Interviewer: The target is plastocyanin from Halapricum, and the starting design is a minibinder of 85 residues.

Target sequence: MALSRRTYLALVGGTAAVAGCSTGGAQTPSYDAPTVPVPEEVRSYLSDTGHFEGEALDLTDREAVDVAVGAEGNSGNNAYSPPAIQISPGTTVVWEWIRGSHNVIDTDGTFESDLGTNLTFEHTFEDPGTYTYYCSPHRRYGMKGAVVVESA

Starting binder sequence: QTKKSYSIALNDNIVKGTVLAKKKNSIIVHVKIKDSEGEEEFIYELVPEKDGKTKDYTEYTAYLFDKNKGAPDTASPLPVRVPNQ

Structure prediction before any mutation:
């Protein structure tokens, strides 16, 4: 269990609405971070993904990163935001559902969330590499994402 | 139980939807999809759109069922097309 998080009790320093304390105004995280190129496999995989502009956010200076599940996009509320990130080994990514019924499924089967609403799911990425993922009911509308774990 | 099937377009993908139930203004369908990444199953409530019929297809709004709740997710509507007969 990661202590610095957002953490089960919605105590993280993010600006996202706290679960159970907000009934309106679902929020996506906003990062003031540079972008970096992605591997070609990521660019190809996300070519139909709304809000992907060809690069990843460089979040390699973080111990934990939030990704919203169900942001506006992809013909509905069917986006991961941010859709592509670069992180360091050991970073925990926290997916927080903000709207709709979705899941997070690694294309290689390394991680998989439940399918539902109002969930939180996390995975700590230890090994360098490229991880692509999708929402099973919505991937055909472009609901996909990527995590690039840089070499240490 | 008589099983009716619809061809349903999920974006650019044509899949088979089997009718589970009919309601006054909607149908409940089971969709099973097989592709190179595996097999997936979903339950949708399909609600026809006003003025959604074209020469080639009829437009529906699909609401995904959360199987743990037995109810559709109304916060994430999804456009779906059903080719005309």
């Amino acid at each position: 269990m990661a202590l610095s998080r957002r953490t089960y009790l919605a105590l993280v320093g993010g600006t996202a609405a706290v679960a159970g304390c907000s009934t309106g105004g679902a929020q996506t995280p906003s990062y003031d971070a540079p972008t970096v190129p992605v591997p070609e496999e990521v660019r190809s995989y996300l070519s139909d993904t709304g809000h992907f502009e060809g690069e990843a956010l460089d979040l390699t200076d973080r111990e934990a990163v939030d990704v919203a599940v169900g942001a506006e996009g992809n013909s509905g509320n069917n986006a991961y935001s941010p859709p592509a990130i670069q992180i360091s080994p050991g970073t925990t990514v926290v997916w927080e559902w903000i709207r709709g019924s979705h899941n997070v499924i690694d294309t290689d089967g390394t991680f998989e969330s439940d399918l539902g609403t109002n969930l939180t799911f996390e995975h700590t990425f230890e090994d360098p590499g490229t991880y692509t993922y999708y929402c099973s009911p919505h991937r055909r509308y472009g609901m996909k994402g990527a995590v690039v774990v840089e070499s240490a | 139980q008589t099983k009716k099937s619809y061809s349903i377009a999920l974006n650019d993908n044509i899949v088979k939807g089997t009718v589970l139930a009919k309601k006054k203004n909607s149908i409940i369908v089971h969709v099973k999809i097989k592709d190179s990444e595996g097999e997936e199953e979903f339950i949708y409530e399909l609600v026809p759109e006003k003025d959604g019929k074209t020469k080639d297809y009829t437009e529906y709004t699909a609401y995904l069922f959360d199987k743990n709740k037995g109810a559709p997710d109304t916060a994430s509507p999804l456009p779906v097309r059903v080719p005309n007969q």

How does this design sit?

Designer: Its strands and loops meet a target surface made mostly of loops. Binder L10, N11, L78 and P79 gather around target Y141, while binder F42 and L64 rest against target P137. Binder D35, E37 and E40 form salt bridges with the target's arginine pair, R139 and R140. All the structures and outcomes we discuss are computed predictions, not measurements.

Interviewer: What does the binder replacement N11G do?

Designer: It ranks worse than the starting design, which remains our baseline, the best so far. Loop residue N11 lies against target Y141 and hydrogen bonds to both that residue and the backbone of target R140. With glycine, no reliable binding arrangement is predicted, perhaps because it removes the side chain and loosens the loop.

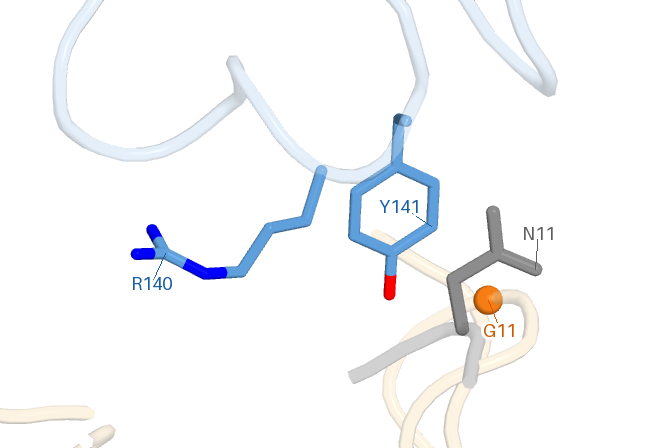
N11G beside target R140 and Y141, with the old side chain gray, the new one orange and target residues blue. The close-ups each come from a single predicted structure, whose polar contacts are dashed; the text goes by what most predictions agree on, which may be fewer bonds.

Interviewer: What about E40Y with V80M?

Designer: That pair also ranks worse. Both are strand positions: E40 touches target S136 and pairs with both arginines, while V80 only grazes target Y141. The new design's placement is uncertain. Losing the negative charge is a plausible cause, but I can't separate the two replacements.

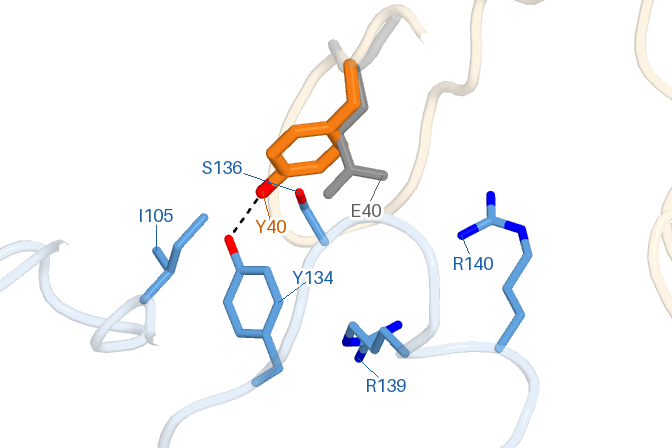
E40Y near target S136, R139 and R140.

Interviewer: How does L78K fare?

Designer: It ranks far worse. From its strand, L78 nestles against target H138 and Y141, and the lysine version has no dependable predicted fit. A charged group is probably costly to shield from water where leucine covers those rings.

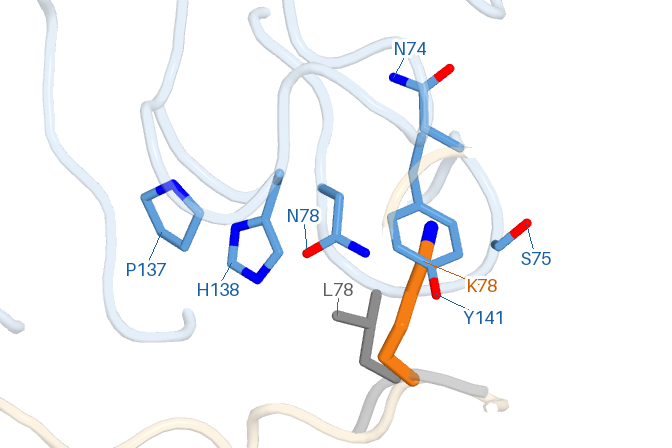
L78K laid onto the baseline's pose, near target H138 and Y141.

Interviewer: And L10F together with A75E?

Designer: This design ranks better and becomes the baseline. On the first strand, F10 lies against target Y141 as leucine does. In a loop, E75 keeps alanine's backbone hydrogen bond to target N77 and adds contact with target R99. A broader ring may suit the tyrosine, and an acid may suit the arginine's surroundings, so either could contribute.

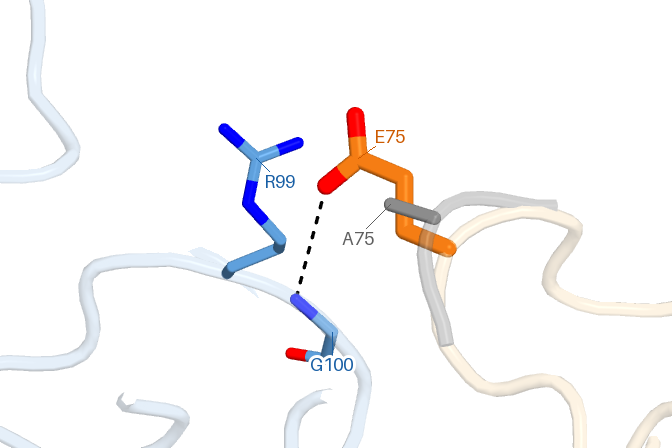
A75E beside target R99 and G100.

Interviewer: What happens with N11L and L64N?

Designer: The ranking is far worse, and the complex cannot be placed reliably. Leucine lacks the amide that N11 offers near target R140, while asparagine puts a polar group where strand residue L64 meets target L115 and P137. Either mismatch might be responsible.

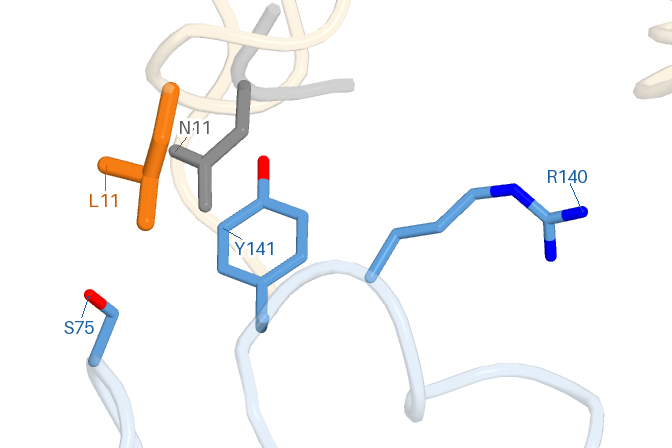
N11L with target S75, R140 and Y141.

Interviewer: What do E40D and T61K give?

Designer: They rank better, so both carry forward. The shorter D40 keeps the charge but only brushes target S136, R139 and R140, without glutamate's salt bridges. Strand position 61 has no consistent target contact before or after. The contacts don't explain this gain.

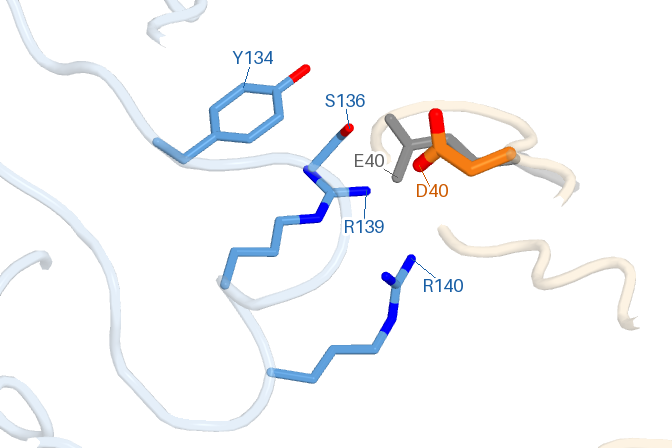
E40D among target Y134, S136, R139 and R140.

Interviewer: Suppose N13R is combined with D40E.

Designer: That ranks worse, and the baseline keeps N13 and D40. Glutamate regains its salt bridges and its contact with target S136. Strand position 13 still touches target R140, but now sets one positive charge beside another. Repulsion may contribute, though the return to glutamate could matter too.

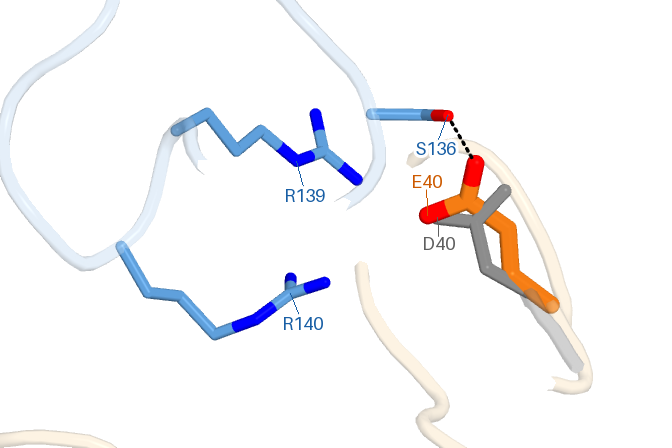
D40E facing target S136, R139 and R140.

Interviewer: What does F42H do?

Designer: It ranks better and joins the baseline. Histidine preserves this strand position's ring contacts with target S136 and P137 and adds a hydrogen bond to the serine, which may explain the gain. Elsewhere, binder E37 gains a backbone hydrogen bond to target R139 and a salt bridge with target K144, although it nears the negatively charged target D48. Binder N13 loses touch with target R140, and binder D35 loses its bridge to target R139.

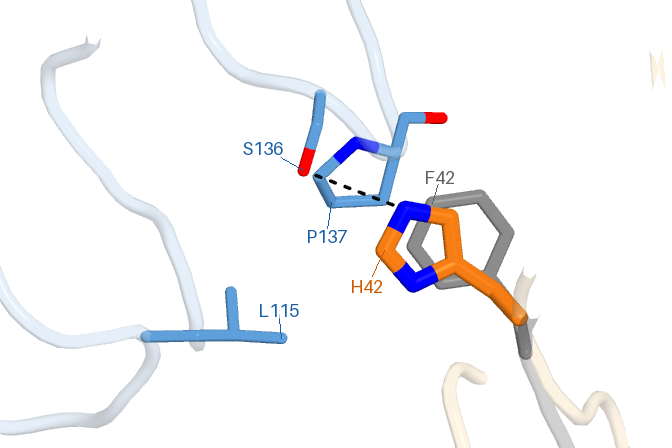
F42H beside target L115, S136 and P137.

Interviewer: How about D40N with P79W?

Designer: Together they rank far worse, leaving no trustworthy arrangement. In the current baseline, D40 does form salt bridges with both target arginines, which neutral asparagine cannot do. Strand residue P79 fits against target S75 and Y141, its backbone hydrogen bonding to the latter. Tryptophan's bulk, the loss of proline's rigidity or the missing charge could each hurt.

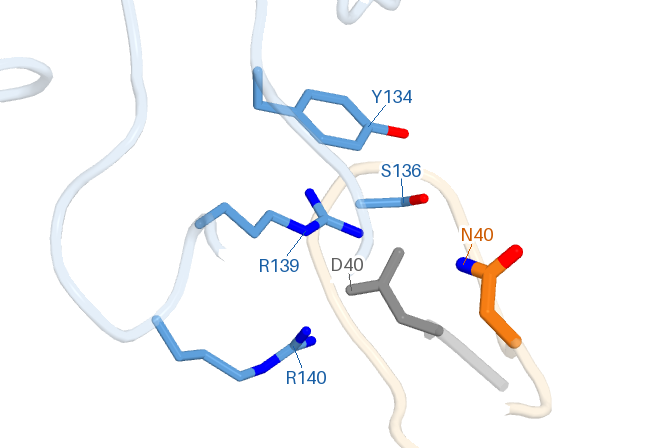
D40N laid onto the baseline's pose, near target S136, R139 and R140.

Interviewer: And H42L?

Designer: Leucine ranks worse, so histidine stays. Contact with target P137 survives, but both the contact and the hydrogen bond with target S136 disappear. Taken with the phenylalanine comparison, this suggests the position benefits from a ring that also offers a polar partner.

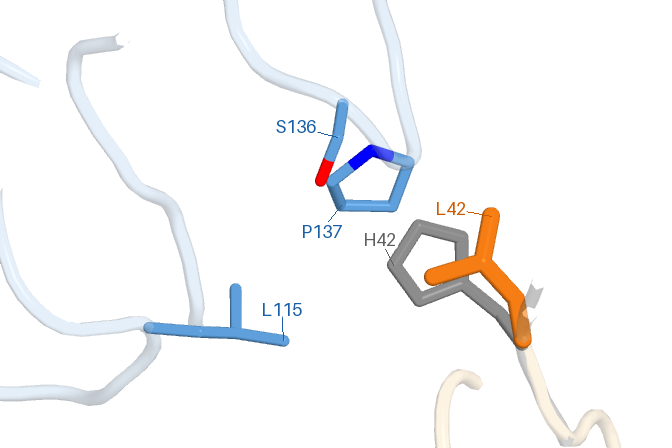
H42L with target L115, S136 and P137.

Interviewer: Where do F10Y and D73I land?

Designer: They rank far worse than the baseline. Y10 keeps contact with target Y141, reaches target R140 and hydrogen bonds to the backbone of target P137. In the binder loop, I73 still touches target S101 but loses aspartate's hydrogen bond to its backbone and the contact with target G100. Binder H42, E75 and S76 lose hydrogen bonds too. These losses may outweigh the additions, though neither replacement can be blamed alone.

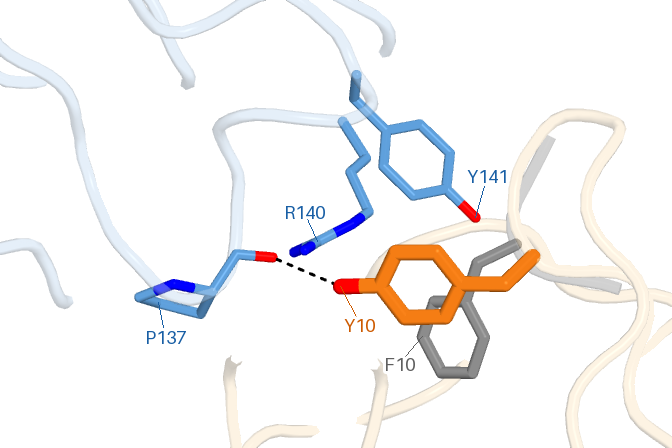
F10Y near target P137, R140 and Y141.

Interviewer: What comes of L64Y?

Designer: It ranks better, giving a new baseline. Tyrosine retains leucine's contacts with target L115 and P137 and extends to target S101. Its ring and hydroxyl plausibly suit a nonpolar patch with a polar edge. The gain comes despite binder E37 no longer resting against target R139 and binder S76 losing a hydrogen bond to target S101.

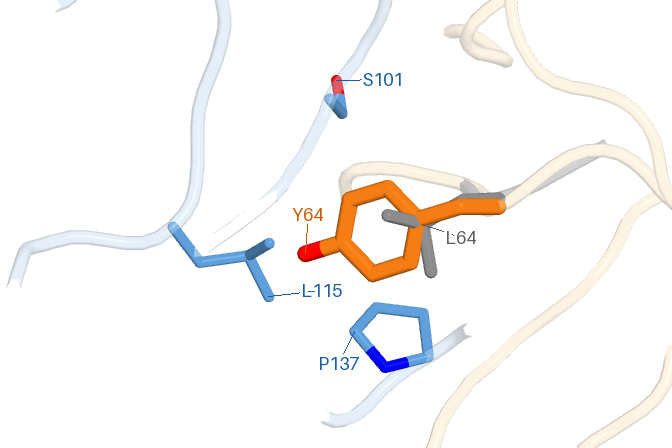
L64Y beside target S101, L115 and P137.

Interviewer: What about G38L?

Designer: This one ranks far worse. The loop glycine's backbone hydrogen bond to target R140 gives way to leucine contacts with target Y134 and R139. Neighbouring binder E37 loses its bonds to target R139 and K144, although binder N13 and D35 recover arginine contacts. Glycine may permit a loop shape that leucine cannot easily adopt.

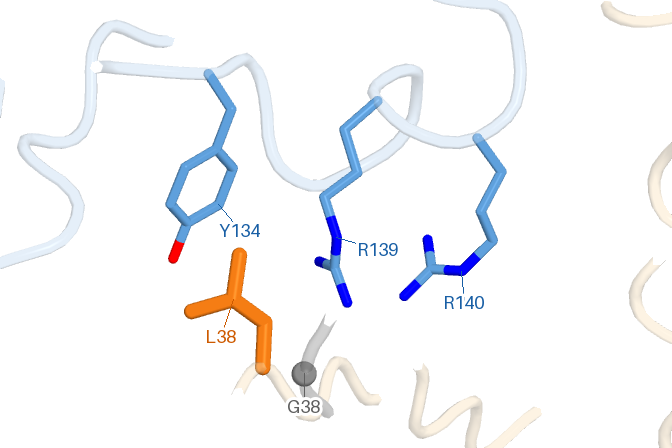
G38L with target Y134, R139 and R140.

Interviewer: How does Y44M compare?

Designer: Methionine ranks far worse. Strand residue Y44 hydrogen bonds to the backbone of target P137, whereas M44 makes no lasting target contact. Hydrogen bonds from binder N11 to target Y141 and from binder H42 to target S136 also go, suggesting that the tyrosine helps align the wider interface.

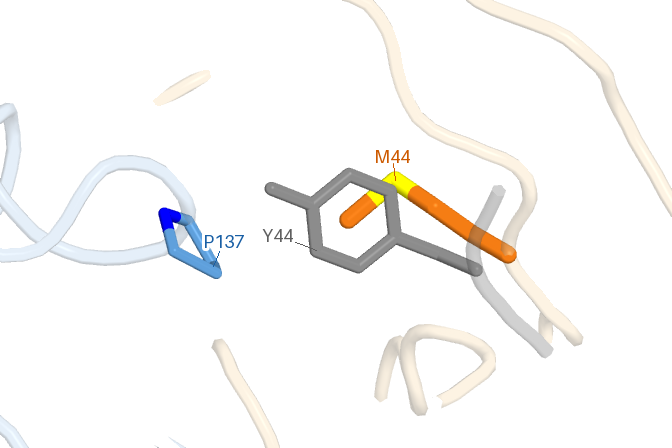
Y44M near target P137.

Interviewer: And E39Q paired with S76Y?

Designer: The pair ranks far worse, and its position on the target is unresolved. Strand residue E39 only skims the target arginines, while loop residue S76 bonds through its backbone to target H138. Glutamine may weaken charge attraction, or tyrosine may crowd the loop.

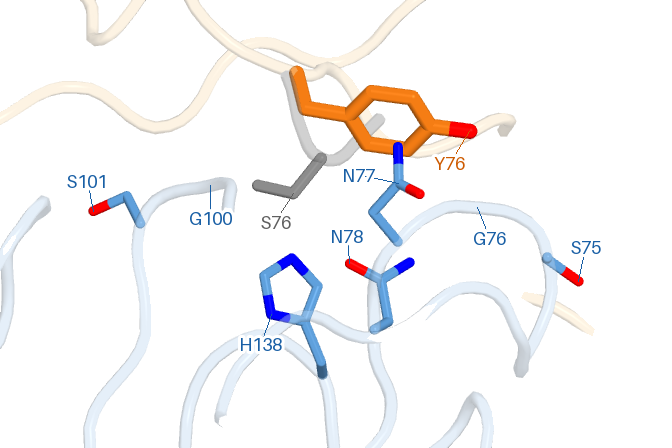
S76Y amid target N77, N78, S101 and H138.

Interviewer: What happens with A9F and E37L?

Designer: Again the design ranks far worse. Strand position 9 stays at the fringe of target Y141. In the loop, L37 touches target R139 but gives up the backbone hydrogen bond to it and the salt bridge with target K144. Binder G38 also loses its bond to target R140. New bonds appear elsewhere, yet seemingly don't compensate. I suspect the loop change, but A9F may contribute.

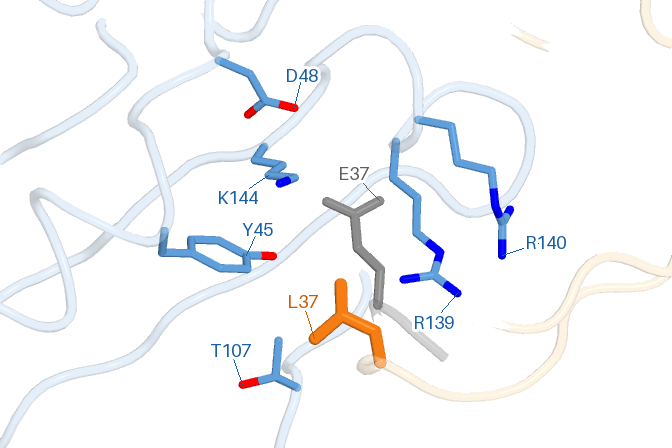
E37L among target D48, R139, R140 and K144.

Interviewer: What does L78I do?

Designer: It ranks about the same, and the baseline keeps leucine. Isoleucine also sits against target H138 and Y141. Set beside the lysine result, this suggests that hydrophobic character matters more here than exact branching.

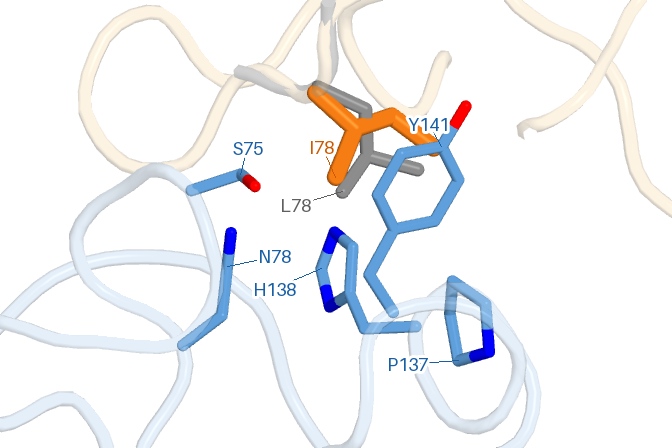
L78I beside target H138 and Y141.

Interviewer: How about I14L?

Designer: The ranking is essentially unchanged, so I14 stays. Neither side chain at this strand position consistently reaches the target, and their similar chemistry probably leaves the fold undisturbed.

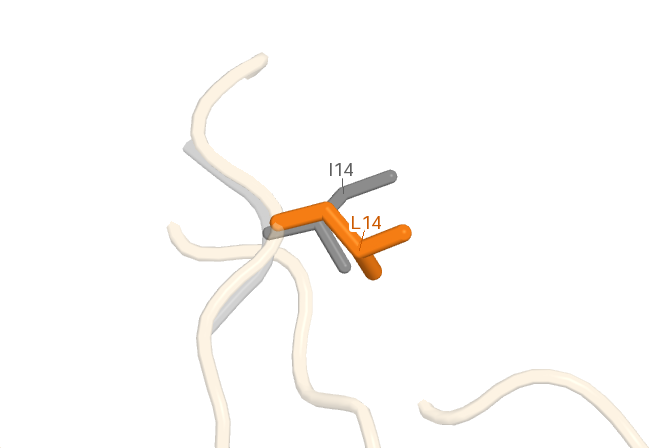
I14L, with no target residue close enough to be drawn.

Interviewer: Which design is best overall?

Designer: The one carrying L10F, E40D, F42H, T61K, L64Y and A75E. It ranks far better than the start, and its interface is predicted with confidence.

Its sequence is: QTKKSYSIAFNDNIVKGTVLAKKKNSIIVHVKIKDSEGEDEHIYELVPEKDGKTKDYTEYKAYYFDKNKGAPDTESPLPVRVPNQ

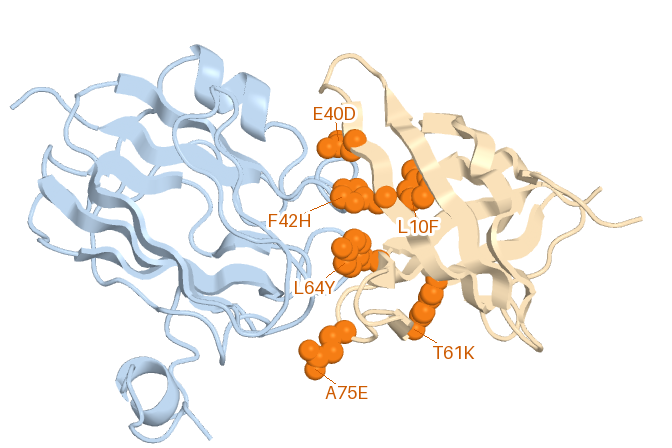
The whole final complex, with the target pale blue, the binder pale orange and side chains that differ from the start as orange spheres.

Interviewer: What does this target want from a binder?

Designer: The predictions favor hydrophobic cover around target Y141, supplied by binder F10, P79 and leucine or isoleucine at 78, with binder N11 providing hydrogen bonds. Around target S136 and P137, they favor rings with polar groups: binder H42, Y44 and Y64, each supported by a single replacement.

Facing target R139, R140 and K144, the favored binder has acids at 35, 37 and 40 and glycine at 38. Binder D73 and E75 engage the target loop from R99 to S101. The case for individual acids, and for F10, is less direct, resting on contacts and paired replacements.

On the binder, the predictions argue against lysine at 78, glycine at 11, leucine at 38 or 42, and methionine at 44. Paired replacements also suggest caution over arginine at 13, bulky rings at 76 or 79, and trading the interface's acids for neutral side chains.